Scientist: The target is Cytochrome c domain-containing protein: MKHTLLLIAGLVAAPLALAQDELGKTTYATCSACHAPDGQGLALGPTMKMAPALSNSKIVNGDPAVLALVILKGIQKDPANTAIAGMMAPLGAALDDAKLAAVMTYVRSSFGNKSAAVTEAEAKGYREKWKDINAPVTRAKIEEVSKK

The starting binder is: FIKALKEAFHHFFQVLLGVVAELKRQNPDNQAGLDELDEIEAQVNEALAGVAAITEGHDEADVINTNMATMARIYGKLVSLRKRLAQ

The predicted pose of the binder on its target:
Amino acid sequence: MKHTLLLIAGLVAAPLALAQDELGKTTYATCSACHAPDGQGLALGPTMKMAPALSNSKIVNGDPAVLALVILKGIQKDPANTAIAGMMAPLGAALDDAKLAAVMTYVRSSFGNKSAAVTEAEAKGYREKWKDINAPVTRAKIEEVSKK
Amino acid sequence: FIKALKEAFHHFFQVLLGVVAELKRQNPDNQAGLDELDEIEAQVNEALAGVAAITEGHDEADVINTNMATMARIYGKLVSLRKRLAQ
Repeated sequence: MKHTLLLIAGLVAAPLALAQDELGKTTYATCSACHAPDGQGLALGPTMKMAPALSNSKIVNGDPAVLALVILKGIQKDPANTAIAGMMAPLGAALDDAKLAAVMTYVRSSFGNKSAAVTEAEAKGYREKWKDINAPVTRAKIEEVSKK
Repeated sequence: FIKALKEAFHHFFQVLLGVVAELKRQNPDNQAGLDELDEIEAQVNEALAGVAAITEGHDEADVINTNMATMARIYGKLVSLRKRLAQ
């Protein structure tokens, strides 16, 4: 009886790790419409992309609170940046804390990035941190919160 | 966030119309490709009409999920077609 319970506990831990990896990949598949499957941004021509590359991104590899901000709330279109055609949409309503944590972990550990995973509890905290932001943020706001 | 969602999806589908137009310009003698591009263009215009119909009463998660699914479907068709046209 005791040995059977230990085996069950070990099996539960392994499937949870695999489920989080799969959830991150599945959640990212939606993002790849703009960021491409390889995370480099969907090429629209020789000098234009739909979205910026995620590899070596300061936002992706920086403070995870900032990455959560841009995913949850979106970024205002910068009309002066003609190299990036798209706009980062505010995706918060479609991402529960598990999906947010999983996709943040996925992009922070994919495309050549080697940044720490994000737990569901941390993602919950970031959503609470940004609860009073009710519109997409400017690049100036992103820079401001990145210095903290 | 409905206003920001409308803006983001409207812009995405407008960019796709530009991609369709450029692919037509690059492939003027490929009638099968042009016919496929016309079908994709019609799907993008239908998506744009759907975005225009979004109101503040709509559920934000439903707006996101519906339009992201449409984006992925049309994007997949364009990627596949662009590869076949490059051959």

Colleague: All structures and changes in binding here are computed, not measured.

Scientist: Binder I64, on helix 3, rests against target L91, A93 and A94, while binder R82 grazes target A43. If I64F+R82F were built, would it bind better than the starting baseline?

Colleague: Probably not; it is predicted to fall far short. No reliable binding arrangement emerges. An aromatic ring might crowd the site at 64, but either replacement could be responsible.

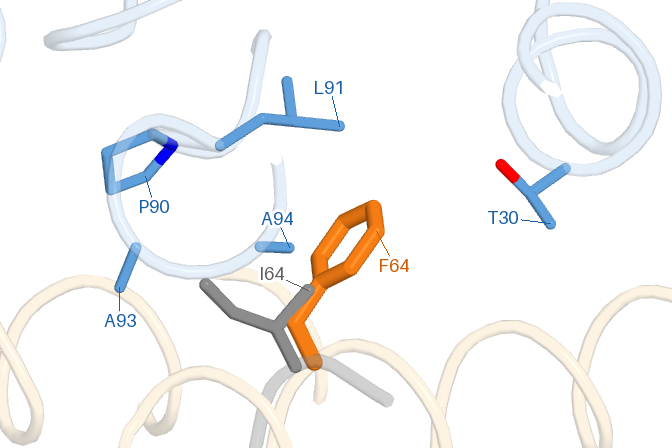
I64F is shown with the old side chain gray, the new one orange, and target residues, including L91, A93 and A94, blue. Each close-up shows one of several predicted models, with close polar atoms joined by dashes; the description keeps to bonds found in a majority of the models.

Scientist: Also on helix 3, A61 meets target A93, and N65 brushes target A94. Does A61W+N65F cost us any binding?

Colleague: Yes, predicted binding drops. The binder's placement is uncertain, though two large rings may fit poorly against this target helix.

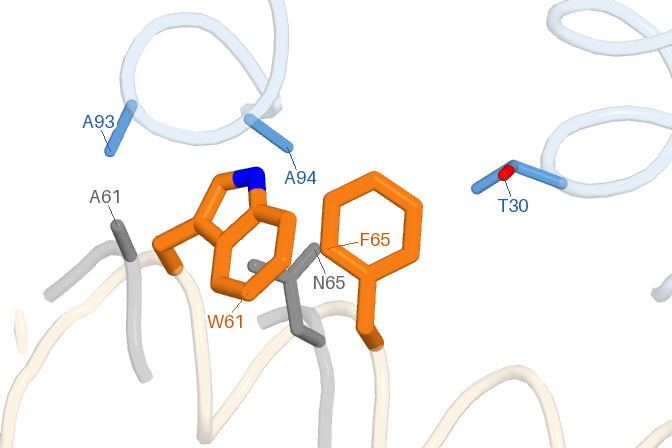
A61W+N65F is shown near target T30, A93 and A94.

Scientist: Does I64M+N65F, at the positions facing target L91, A93 and A94, compromise recognition?

Colleague: Yes, predicted recognition suffers badly. Methionine keeps position 64 hydrophobic, while phenylalanine replaces a small polar group at 65. Without a dependable structure, their effects can't be separated.

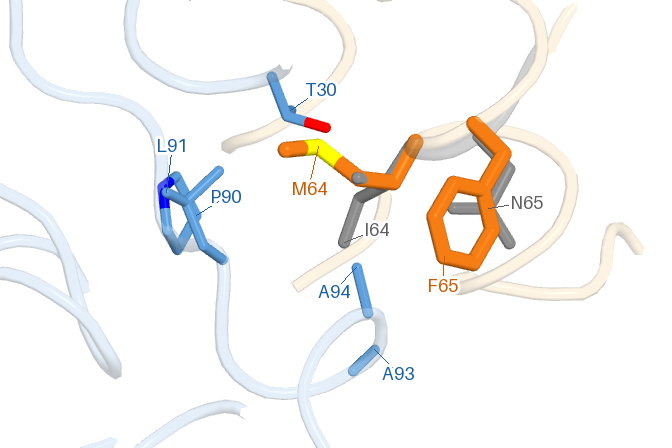
I64M+N65F appears beside target T30, L91, A93 and A94.

Scientist: Binder F1, in the opening loop, touches target K73, P90 and N134 through P136. V15, on helix 1, touches target L44, M50 and A85. Would F1Y+V15R beat the baseline?

Colleague: Probably not; weaker binding is expected. The new contacts are unresolved. Both replacements bring polar groups to largely nonpolar contacts, where shedding water could be costly.

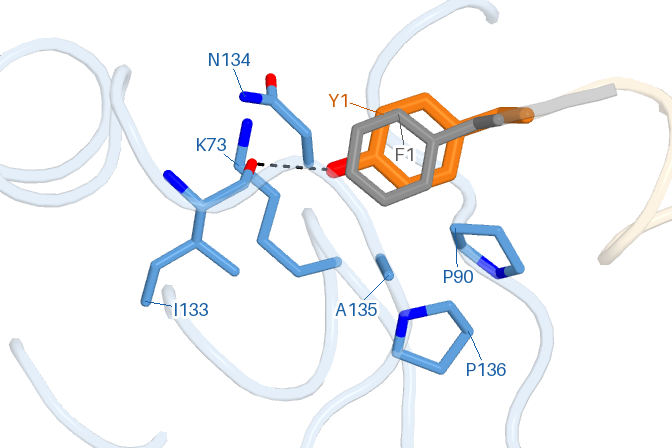
F1Y appears among target K73, P90, N134 and P136.

Scientist: Back to binder A61, against target A93, and binder R82, just reaching target A43. Is there a binding cost to A61W+R82N?

Colleague: Yes, a large predicted one, with no trustworthy placement. Tryptophan at 61 has now appeared in two losing pairs, which casts suspicion on its bulk without isolating it.

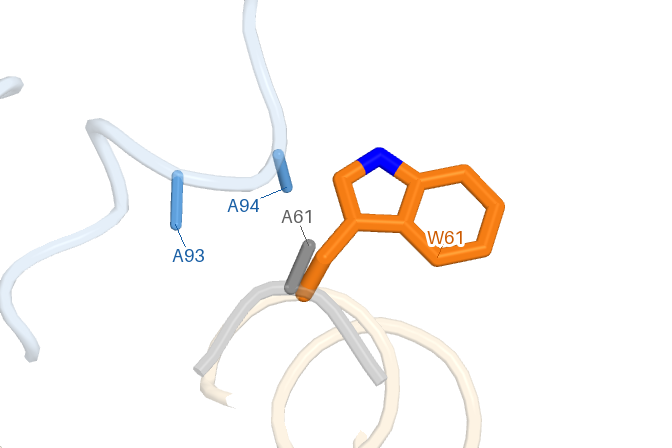
A61W is drawn with target A93 and A94.

Scientist: Does A61L alone, at that same contact with target A93, compromise recognition?

Colleague: Yes, modelled recognition weakens. The complex is again uncertain, but this single replacement suggests that position 61 has little room beyond alanine's methyl group.

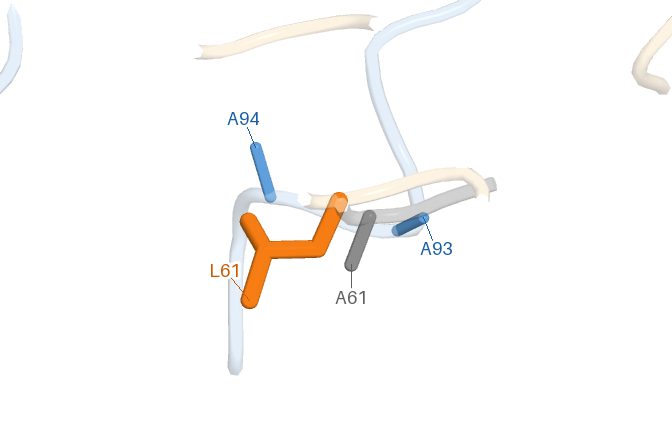
A61L is drawn with target A93 and A94.

Scientist: F12, on binder helix 1, lies against target C34 and M50, and binder I64 against target L91, A93 and A94. Would F12E+I64L outbind the baseline?

Colleague: Probably not; the prediction falls short and leaves the contacts unclear. Burying a charge at 12 or changing the branching at 64 could each hurt.

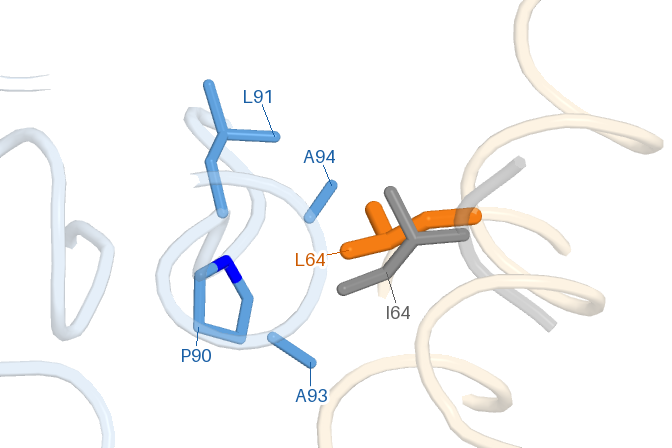
I64L is shown beside target P90, L91, A93 and A94.

Scientist: Suppose the replacement at 64 is paired with one at binder N65, which skims target A94. Does I64L+N65V cost us anything?

Colleague: Yes, predicted binding weakens, so the start remains the baseline. No convincing structure explains why. Leucine is common to both losses, but never appears alone.

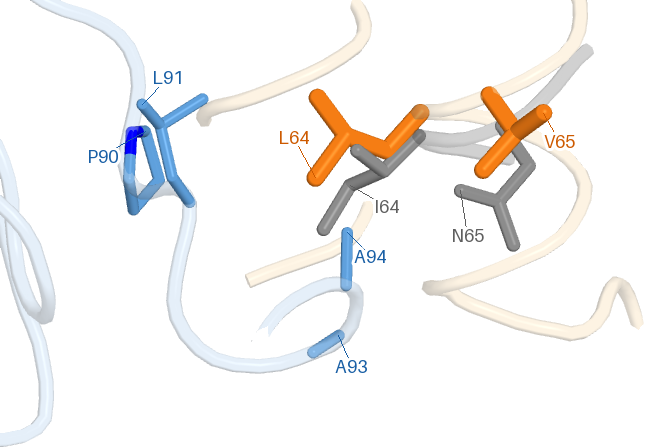
I64L+N65V is shown beside target P90, L91, A93 and A94.

Scientist: Does F12N, which removes the ring touching target C34 and M50, compromise recognition?

Colleague: No, predicted recognition improves greatly, and this becomes the baseline. N12 keeps the contact with target M50 and hydrogen-bonds to the backbone of target M87, which binder H11 now also touches. A short, neutral amide probably suits this loop's exposed backbone, outweighing lost contacts from binder V15 to target L44 and binder A61 to target A93.

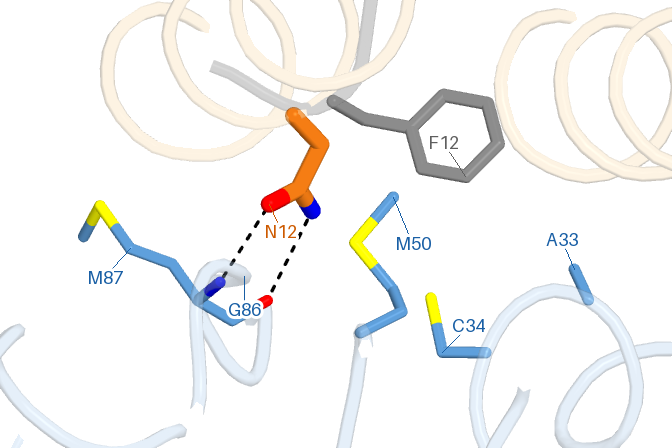
F12N appears with target C34, M50, G86 and M87.

Scientist: V19, on binder helix 1, touches target L44, and binder I64 still meets target L91, A93 and A94. Would V19K+I64N beat this baseline?

Colleague: Probably not; it is expected to bind less well. K19 hydrogen-bonds to the target backbone at L44, and N64 at P90, while still touching target L91 and A94. Those bonds may not repay the cost of pulling polar groups out of water.

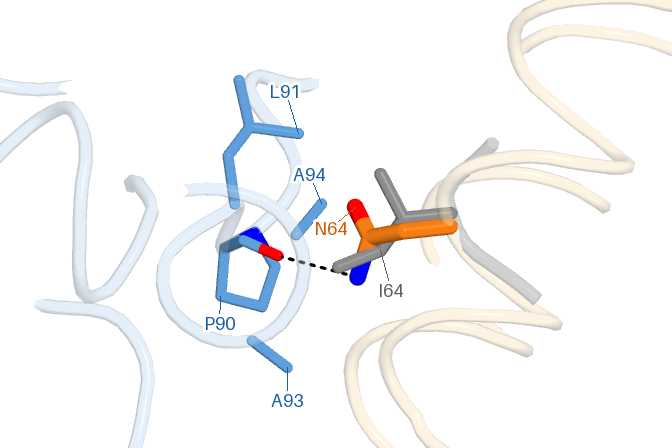
I64N appears with target P90, L91, A93 and A94.

Scientist: Binder F9, on helix 1, hardly reaches target A89, while binder N12 bonds to target M87. Does F9M+N12R cost us binding?

Colleague: Yes, the computed loss is large, and the binder has no reliable placement. Long, charged arginine probably can't reproduce asparagine's fit, though F9M may contribute.

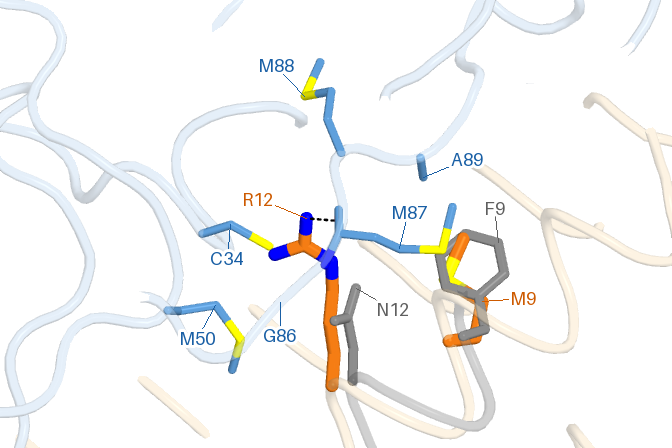
F9M+N12R is drawn near target M50, M87 and A89.

Scientist: Binder V15 contacts target M50 and A85, and E60, on helix 3, grazes target A93. Does V15Y+E60Y compromise recognition?

Colleague: Yes, severely in the prediction. Yet Y15 hydrogen-bonds to the target backbone at L42, L44 and M48 and packs more widely, while Y60 stays marginal. Binder H11 loses its bond to target A85, so tyrosine may displace helix 1, but the contacts don't fully explain the loss.

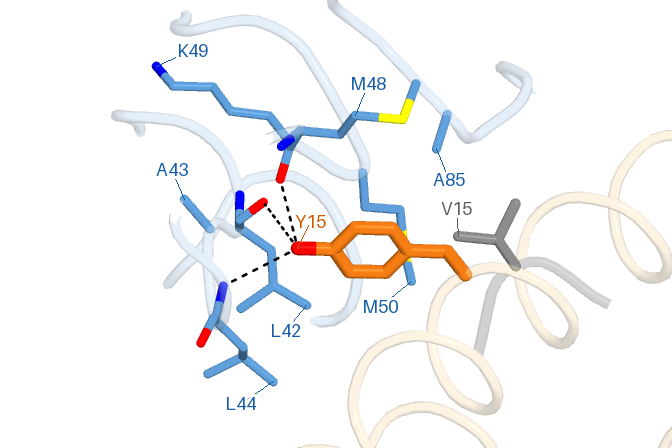
V15Y is shown among target L42, L44, M48, M50 and A85.

Scientist: Binder F1 sits against target K73, P90, N134 and A135, while M71, on helix 3, only brushes target A33 and C34. Would F1M+M71F bind better than the baseline?

Colleague: Most likely, yes, by a wide predicted margin, and both carry forward. M1 keeps the same partners, while F71 settles against target A33, C34 and M50. The ring plausibly fills loosely packed space, though neither replacement is isolated. Binder R82 loses a backbone hydrogen bond to target A43.

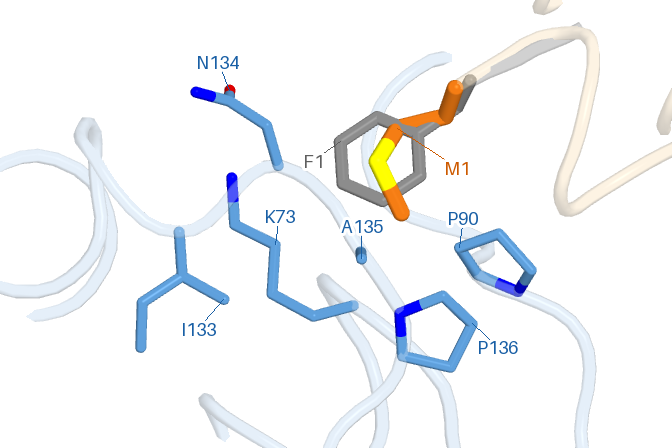
F1M is shown among target K73, P90, N134 and A135.

Scientist: Binder H11 touches target K77, G86 and M87 and bonds to the backbone of A85. Y75, on binder helix 3, touches target L42 and bonds to the backbone of A43. Does H11W+Y75A cost us anything?

Colleague: No, it gains predicted binding and becomes the baseline. W11 preserves histidine's contacts. A75 gives up the bond and scarcely reaches target L42, but binder V79 now meets that leucine, and binder V19 and R82 meet target L44. Removing tyrosine may let this loop nestle closer, although tryptophan could also help.

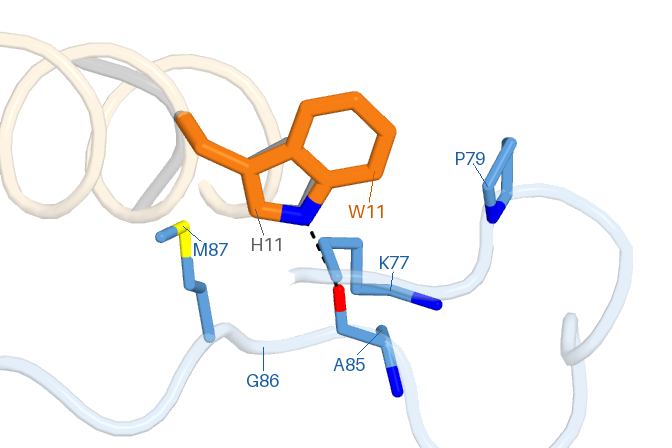
H11W appears beside target K77, A85, G86 and M87.

Scientist: Does I64M alone, where isoleucine contacts target L91, A93 and A94, compromise recognition?

Colleague: No, predicted recognition is essentially unaffected, and the baseline keeps I64. M64 holds target L91 and A94, binder A61 picks up target A93, and binder V15 loses target M50. A flexible hydrophobic chain seems acceptable here. That points toward N65F in the earlier pair, though the baseline differed.

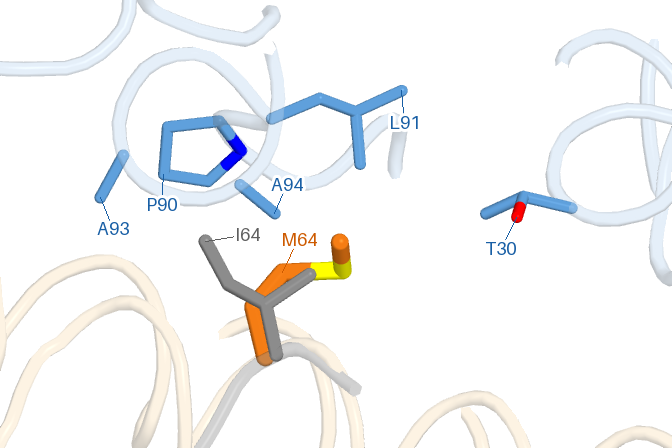
I64M appears beside target L91, A93 and A94.

Scientist: Binder A61 now just skims target A93 and A94, as binder A75 does target L42. Would A61V+A75Y beat the baseline?

Colleague: Probably not; modelled binding falls. V61 contacts target A93, and Y75 touches target L42 and L44 and regains its bond to A43. However, binder I64, V79 and R82 lose their contacts with target A93, L42 and L44, respectively. Either larger side chain may be displacing useful neighbours.

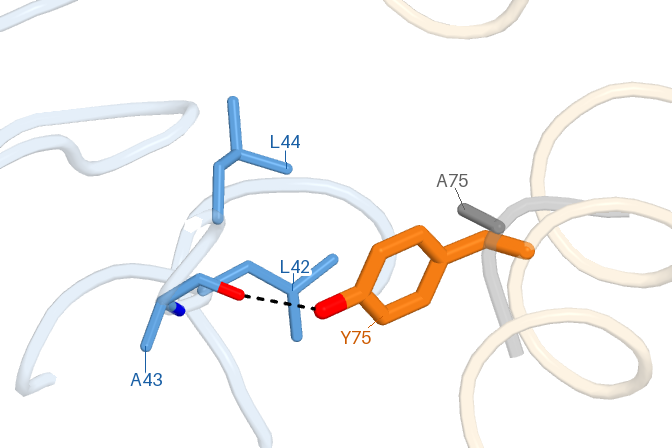
A75Y is drawn with target L42, A43 and L44.

Scientist: A4, on binder helix 1, rests on target P90 and P136, and binder N65 grazes target A94. Does A4Y+N65D cost any binding?

Colleague: No cost is predicted; binding holds and the baseline stays. Y4 keeps target P136 and trades P90 for A135, while D65 remains peripheral. It looks like an even exchange.

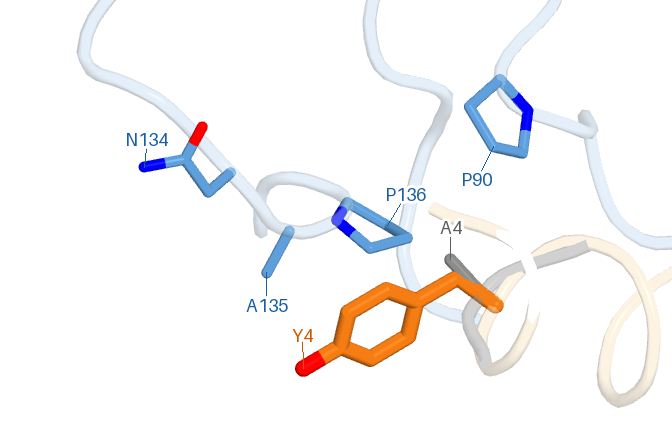
A4Y is drawn with target P90, A135 and P136.

Scientist: Binder V44, on helix 2, and L78, on helix 3, make no lasting contact with the target. Does V44A+L78A compromise recognition?

Colleague: No, computed recognition is about the same, leaving the baseline unchanged. Neither alanine engages the target, which probably explains it, although trimming hydrophobic residues can still affect folding.

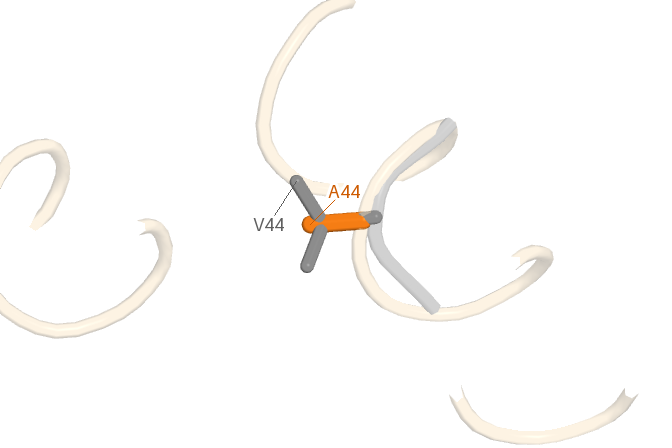
V44A is shown with no target residue near enough to draw.

Scientist: Binder F9 brushes target A89, and binder W11 touches target K77, G86 and M87 while bonding to A85. Would F9Y+W11H beat the baseline?

Colleague: Probably not; they are predicted to be even. Y9 makes fuller contact with target A89, and H11 keeps tryptophan's partners. Either ring seems to serve at 11, hinting that Y75A drove the earlier gain, though F9Y could mask a difference.

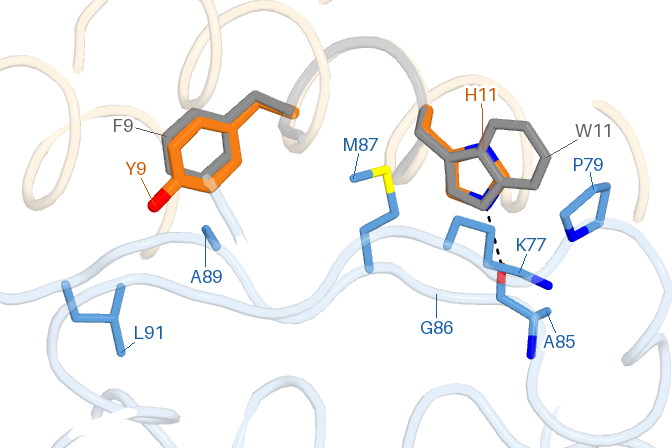
F9Y+W11H appears with target K77, A85, M87 and A89.

Scientist: Which design is best overall?

Colleague: The one carrying F1M+H11W+F12N+M71F+Y75A, predicted to bind far better than the start, with a confidently modelled interface: MIKALKEAFHWNFQVLLGVVAELKRQNPDNQAGLDELDEIEAQVNEALAGVAAITEGHDEADVINTNMATFARIAGKLVSLRKRLAQ

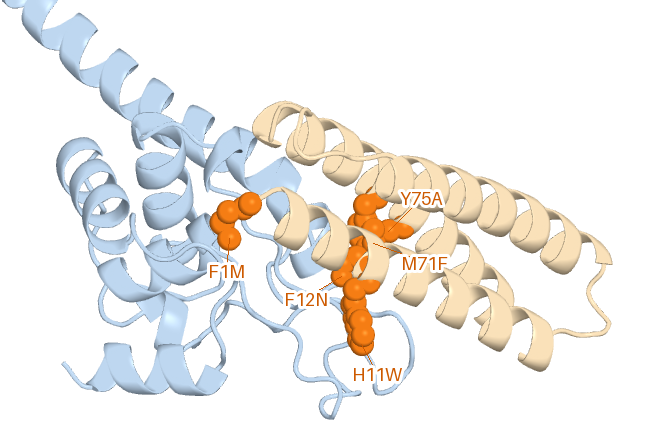
The final complex shows the target pale blue, the binder pale orange, and side chains that differ from the start as orange spheres.

Scientist: So what does this target want from a binder?

Colleague: The predictions favor backbone hydrogen bonds surrounded by closely fitted hydrophobic contacts. The clearest preference is a short, neutral amide at binder position 12, bonding to target M87. At 11, either tryptophan or histidine offers a ring that bonds to target A85. Binder M1, A4 and L5 gather around target P90, and compact V15 fits against target M50 and A85.

On binder helix 3, they favor isoleucine or methionine at 64 and alanine at 61. With only paired replacements as evidence, they also favor an aromatic ring at 71 and a small residue at 75, leaving target L42 and L44 to binder V79 and R82.

They discourage bulk at 61 and, less certainly, charge at 12, large residues at 15 or 65, and a ring or polar group at 64. Extra contacts alone don't ensure stronger predicted binding, especially when neighbouring residues lose theirs.